How does a small protein grip an exposed strand edge where greasy side chains lie beside positive charges? That is the problem posed by this site on a DUF4360 domain-containing protein from Actinoplanes. Its backbone groups, nonpolar surface and basic residues each call for a different kind of partner.

Target sequence: MLHTVATGTALLASLAATAVVPSSSLASAPPPGKVTVTVVSANGSGCPAGTTGVSASARGASFKVTYRAFTASAGGGASALDFRKNCQLALSVSARKGWTWAISRIASTGSATLRSGASATQVTSFYWAGDSRTGRVSQAFTGPLSGPWQRVKKVATRDLIYQPCGQRRNLNVNIELRVRSGAAGGRNVLTLDSTSGSTFSLVWRRC

Starting minibinder, 80 residues: QEVKGVIITYKGSNTELKQLKQNPDAVLEAFKQFQADNPGKFDNPVEAFAQFLKEEMGLTDDDIEFIGFDEKDNIVLELE

The structures and binding effects described here are model predictions, not experimental findings.

At the start, the binder's second strand pairs with the target through backbone hydrogen bonds: binder E65, I67 and F69 meet target V152, Q150 and S146, respectively. The binder's third helix rests against target P148, W149 and Q150. Each step modifies the best design so far, called the incumbent, and is compared with it.

## Step 1: A50→P + E78→I

Is A50→P + E78→I worth making?

Prediction: Not for binding; little difference is expected, and the incumbent stays.

In the binder's third helix, proline only grazes target Q150, as alanine does. In its third strand, isoleucine gives up E78's salt bridge to target R151. As the pose shifts, binder E65 gains a bridge to target K153 and binder P45 leaves target P148, so gains and losses may cancel.

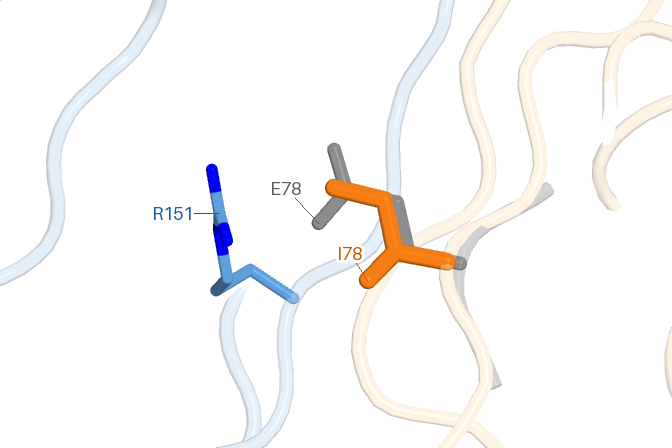
E78→I beside target R151, with the old side chain gray, the new one orange and target residues blue. Throughout, dashed lines are the polar contacts of just the one model drawn; the text goes by what most predictions agree on, which may be fewer bonds.

## Step 2: A50→M

If the binder carries A50→M, does binding get stronger?

Prediction: No, modelled binding stays about the same, so A50 remains.

Despite its length, methionine still only brushes target Q150. Binder D62 gains a salt bridge to target K154 in the shifted pose, without evident benefit.

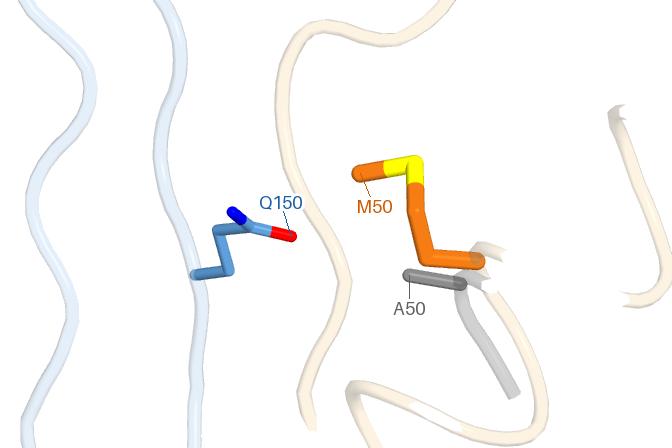
A50→M beside target Q150.

## Step 3: E71→D

Does E71→D make the binder less effective?

Prediction: No, it is predicted to bind more effectively, and D71 joins the incumbent.

This binder loop residue lies against target P144 before and after. Aspartate keeps the charge but is one carbon shorter, and the pose shifts. It may fit more comfortably, though the contacts do not explain the gain.

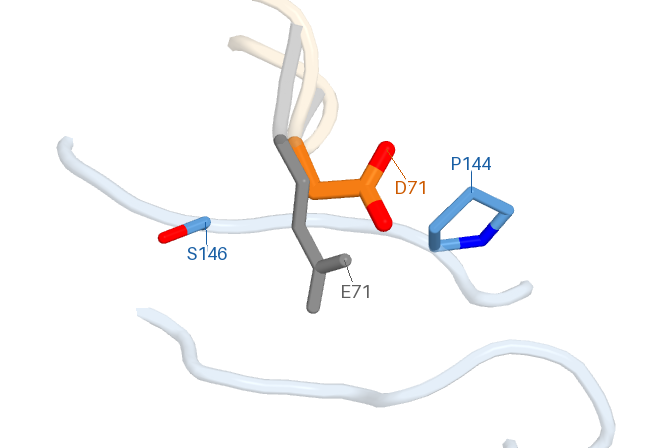
E71→D with target P144 and S146, the old binder laid onto the new pose.

## Step 4: E47→L + E65→D

What would you expect from E47→L + E65→D?

Prediction: Expect stronger binding; both changes carry forward.

In the binder's third helix, E47 has no steady partner, whereas leucine lightly touches target T109, Q150 and S196. On the pairing strand, D65 keeps the incumbent's salt bridges to target R151 and K153 and its backbone bond to V152. The pose shifts, and binder I67 stops packing against target Q150. Either the added nonpolar surface or the shorter acid could help, but this step cannot separate them.

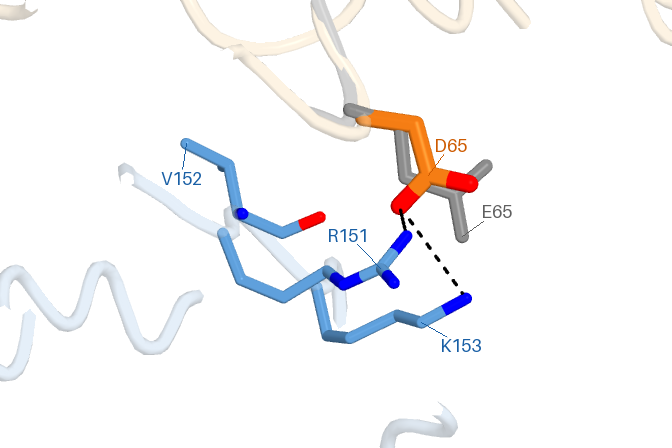
E65→D with target R151, V152 and K153.

## Step 5: V46→E

How does V46→E affect affinity?

Prediction: It lowers computed affinity sharply, so V46 stays.

From the binder's third helix, valine nestles against target P148 and W149. With glutamate, no reliable bound arrangement emerges. Pressing a charge against these rings probably strips away its water without compensation.

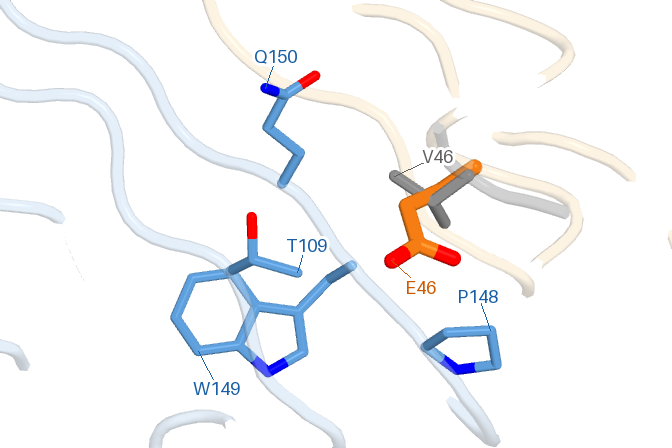
V46→E with target T109, P148, W149 and Q150.

## Step 6: D65→Y + F66→L

Does D65→Y + F66→L loosen the binder's hold?

Prediction: Yes, the predicted hold is greatly reduced, and neither change is kept.

Tyrosine preserves the strand's backbone bond to target V152, but trades salt bridges with R151 and K153 for hydrogen bonding and packing with R151. Binder F66 contacts target F141, L145, W149 and R151, of which leucine retains only R151. Charge pairing and nonpolar packing suffer together, so either could contribute.

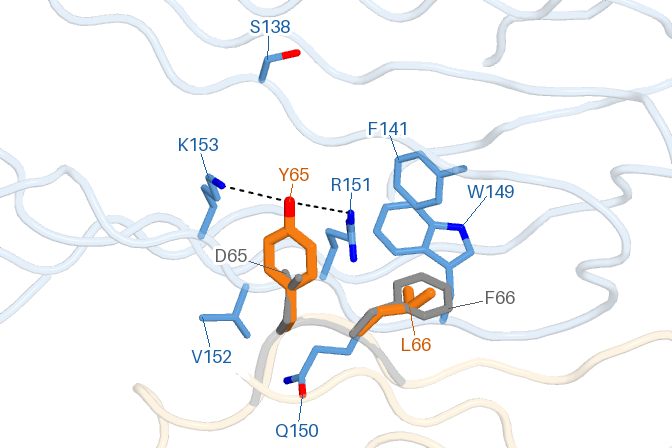
D65→Y + F66→L with target residues including F141, W149, R151 and K153.

## Step 7: I64→K

Is I64→K worth a try?

Prediction: Probably not; binding is predicted to fall, and I64 stays.

Either side chain in this binder loop only skims target Q150 and V152. The pose shifts, bringing binder D61 against V152 and breaking the bridge from binder D65 to target R151. An extra positive charge near this basic surface may be what disturbs the fit.

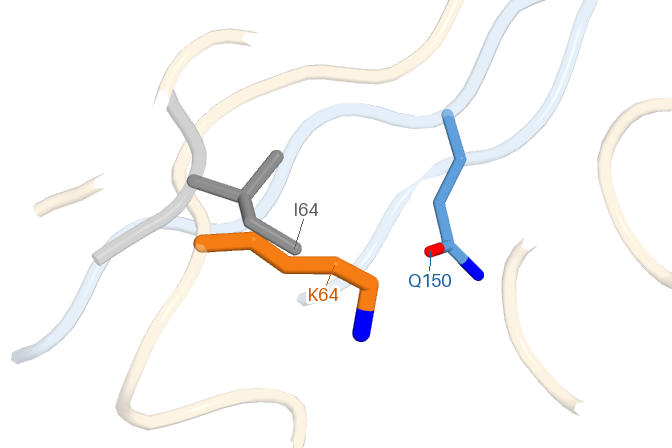
I64→K beside target Q150.

## Step 8: F66→Q

If the binder carries F66→Q, does it bind more strongly?

Prediction: No, binding is expected to weaken drastically, and the incumbent stands.

The binder's phenylalanine sits among target F141, L145, W149 and R151, while the glutamine variant cannot be placed with confidence. A flexible, polar amide is probably a poor substitute for a ring in this largely nonpolar cluster.

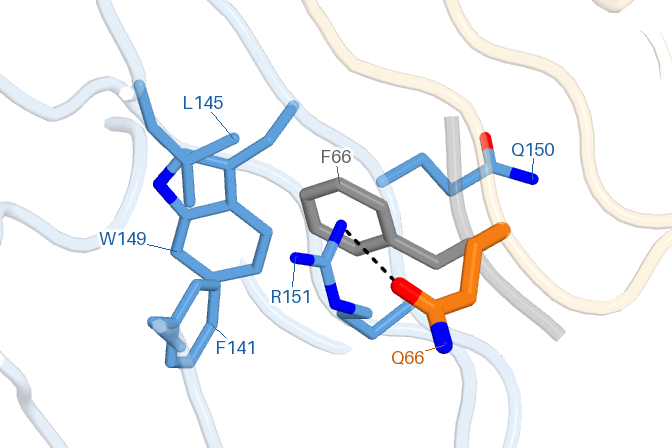
F66→Q with target F141, L145, W149, Q150 and R151.

## Step 9: I67→S + G68→W

What should you expect from I67→S + G68→W?

Prediction: Expect much weaker binding; both changes are dropped.

On the pairing strand, binder I67 bonds to the backbone of target Q150, and binder G68 grazes target P148 and W149. The variant has no dependable pose. Serine favors strands less than isoleucine does, and tryptophan may crowd the space that glycine leaves, but neither effect is isolated.

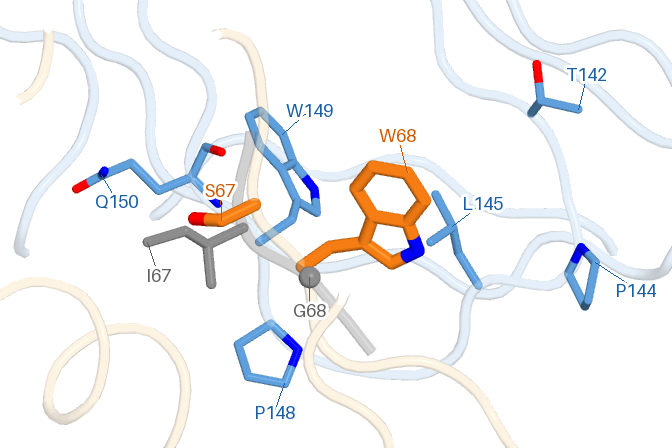
I67→S + G68→W laid onto the earlier pose, with target residues including P148, W149 and Q150.

## Step 10: D65→E + F66→K

What does D65→E + F66→K do to affinity?

Prediction: Modelled affinity falls steeply, and the incumbent is unchanged.

These strand positions normally engage the target's R151 and K153 charges and its nonpolar cluster, but the variant finds no convincing placement. Glutamate at 65 forms the same bridges in an earlier incumbent, so lysine facing the greasy cluster, beside positive R151, is the likelier cause.

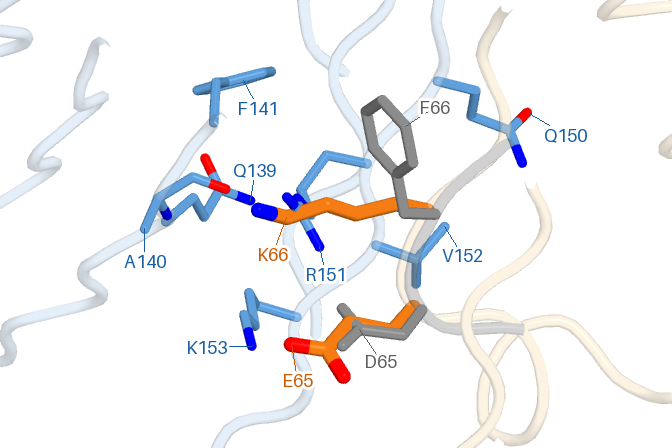
D65→E + F66→K laid onto the earlier pose, with target residues including F141, R151 and K153.

## Step 11: F69→M

Does F69→M weaken the binder's grip?

Prediction: No, the computed grip is about the same, and F69 is retained.

Methionine keeps this strand position's backbone bond to target S146 and its packing against P148. In the shifted pose, binder N44 replaces P45 against target P148, and binder I67 packs against target Q150. An aromatic ring seems dispensable here.

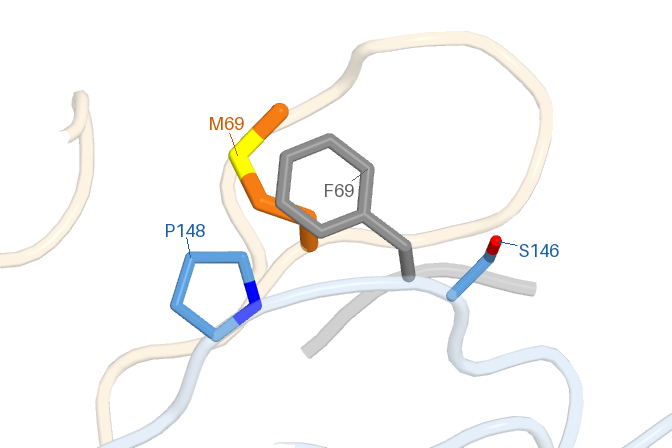
F69→M with target S146 and P148.

## Step 12: F66→Y

May I ask whether F66→Y reduces the binder's hold?

Prediction: Yes, the predicted hold is reduced, so F66 stays.

Tyrosine still meets target F141, W149 and R151 but loses L145. A new salt bridge from binder E80 to target K154 does not make up the difference. The added hydroxyl probably keeps the ring from settling fully into the cluster.

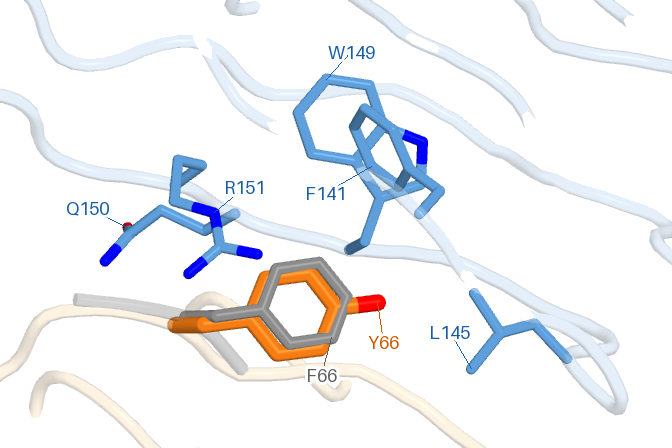
F66→Y with target F141, L145, W149, Q150 and R151.

## Step 13: F69→R

Would F69→R be worthwhile?

Prediction: Probably not; a loss of binding is predicted, and the change is discarded.

Arginine keeps the backbone bond to target S146 and the contact with P148, where binder N44 again replaces P45. Methionine brings that same swap without penalty, so it hardly explains the loss. The position may simply prefer an uncharged, nonpolar side chain.

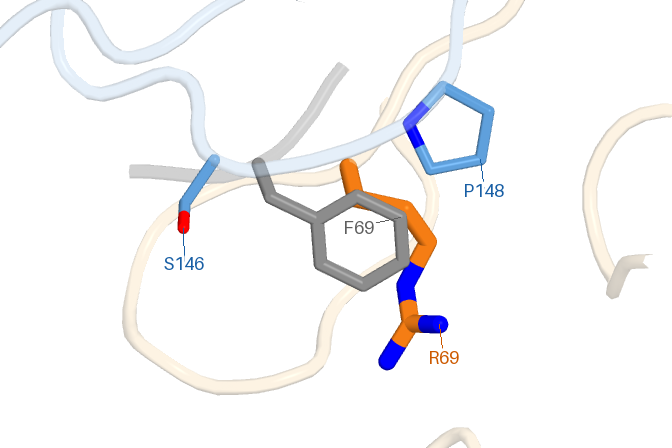
F69→R with target S146 and P148.

## Step 14: I67→H

With I67→H, would binding get stronger?

Prediction: No, modelled binding becomes far weaker, and I67 stays.

Isoleucine's backbone bonds to target Q150, whereas the histidine variant yields no trustworthy pose. Histidine has the same backbone groups, which suggests that the branched, nonpolar side chain helps hold the binder's strand in shape for pairing.

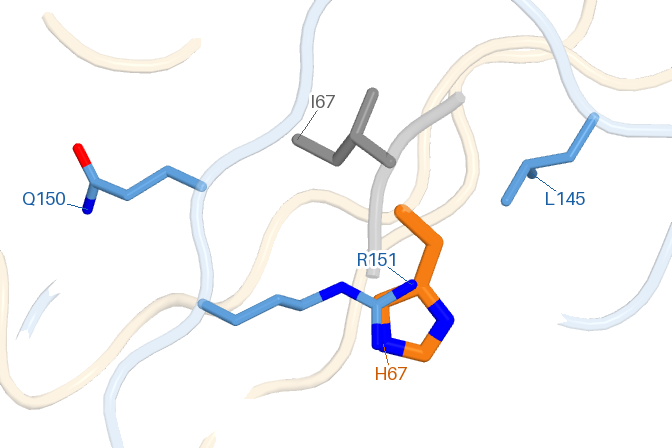
I67→H with target L145, Q150 and R151.

## Step 15: A50→R

Does A50→R render the binder less effective?

Prediction: No, more effective binding is expected, and R50 enters the incumbent.

Alanine scarcely reaches target Q150 from the third helix. Arginine hydrogen-bonds to Q150 and lies against both Q150 and V152. Since methionine brings no gain in an earlier design, the benefit probably requires a polar tip as well as length.

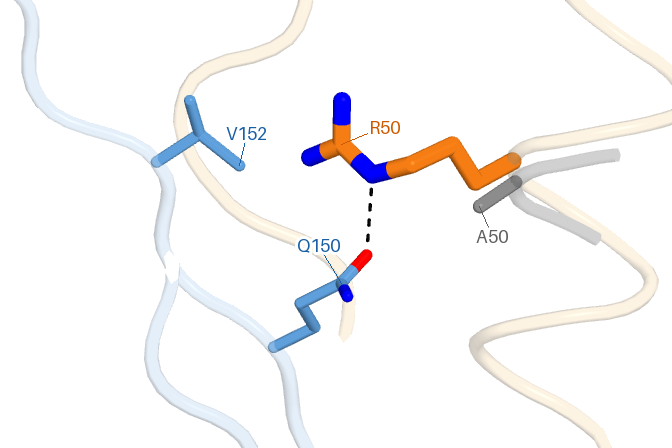
A50→R with target Q150 and V152.

## Step 16: D65→Y

What would you expect from D65→Y alone?

Prediction: Expect weaker binding; D65 is kept.

Tyrosine retains the backbone bond to target V152, hydrogen-bonds to R151 and rests against R151 and K153. It loses both salt bridges, however, and these apparently matter more. The larger drop in step 6 suggests that F66→L adds its own cost, although the incumbents differ.

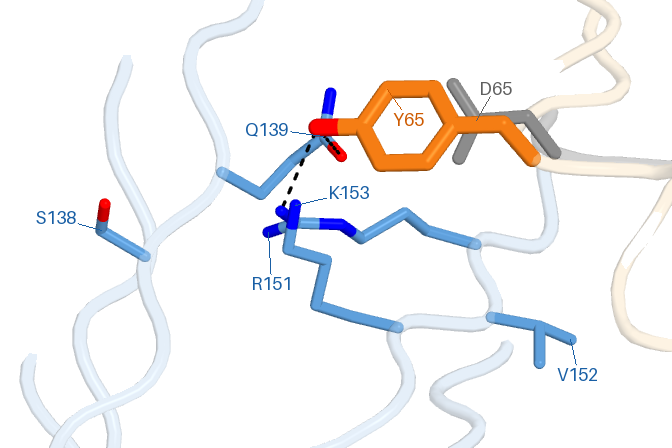
D65→Y with target residues including R151, V152 and K153.

## What the target wants

The best design carries E47→L + A50→R + E65→D + E71→D. It is predicted to bind far better than the start, with a confidently modelled interface.

Final sequence: QEVKGVIITYKGSNTELKQLKQNPDAVLEAFKQFQADNPGKFDNPVLAFRQFLKEEMGLTDDDIDFIGFDDKDNIVLELE

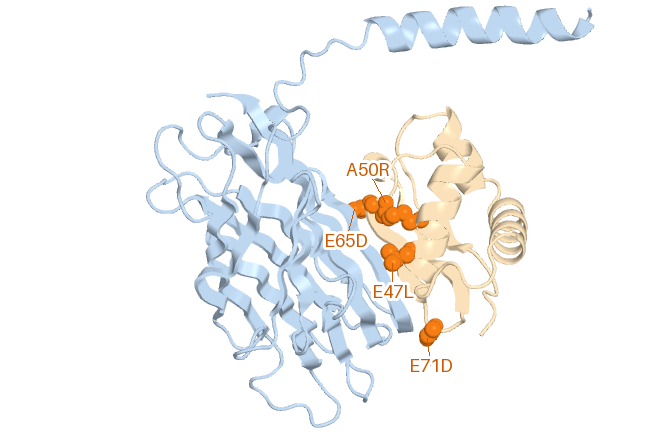
The final complex, with the target pale blue, the binder pale orange and side chains that differ from the start as orange spheres.

The predictions favor a binder strand paired with target S146, Q150 and V152, supported by nonpolar side chains. Phenylalanine is the best tried at binder position 66, facing target F141, L145 and W149. Binder V46 and I67 are worth preserving, while position 69 accepts phenylalanine or methionine.

Around that core, they favor an acid at binder position 65 for target R151 and K153, arginine at 50 for target Q150, and aspartate at 71 beside target P144. Binder D62 and E78 supply further salt bridges, and the gain from L47 and D65 is established only for the pair.

They disfavor an acid at binder position 46, positive charge at 64 or 69, tyrosine at 65, and polar replacements at 66 or 67. Bulk at 68 is suspect, though untested alone.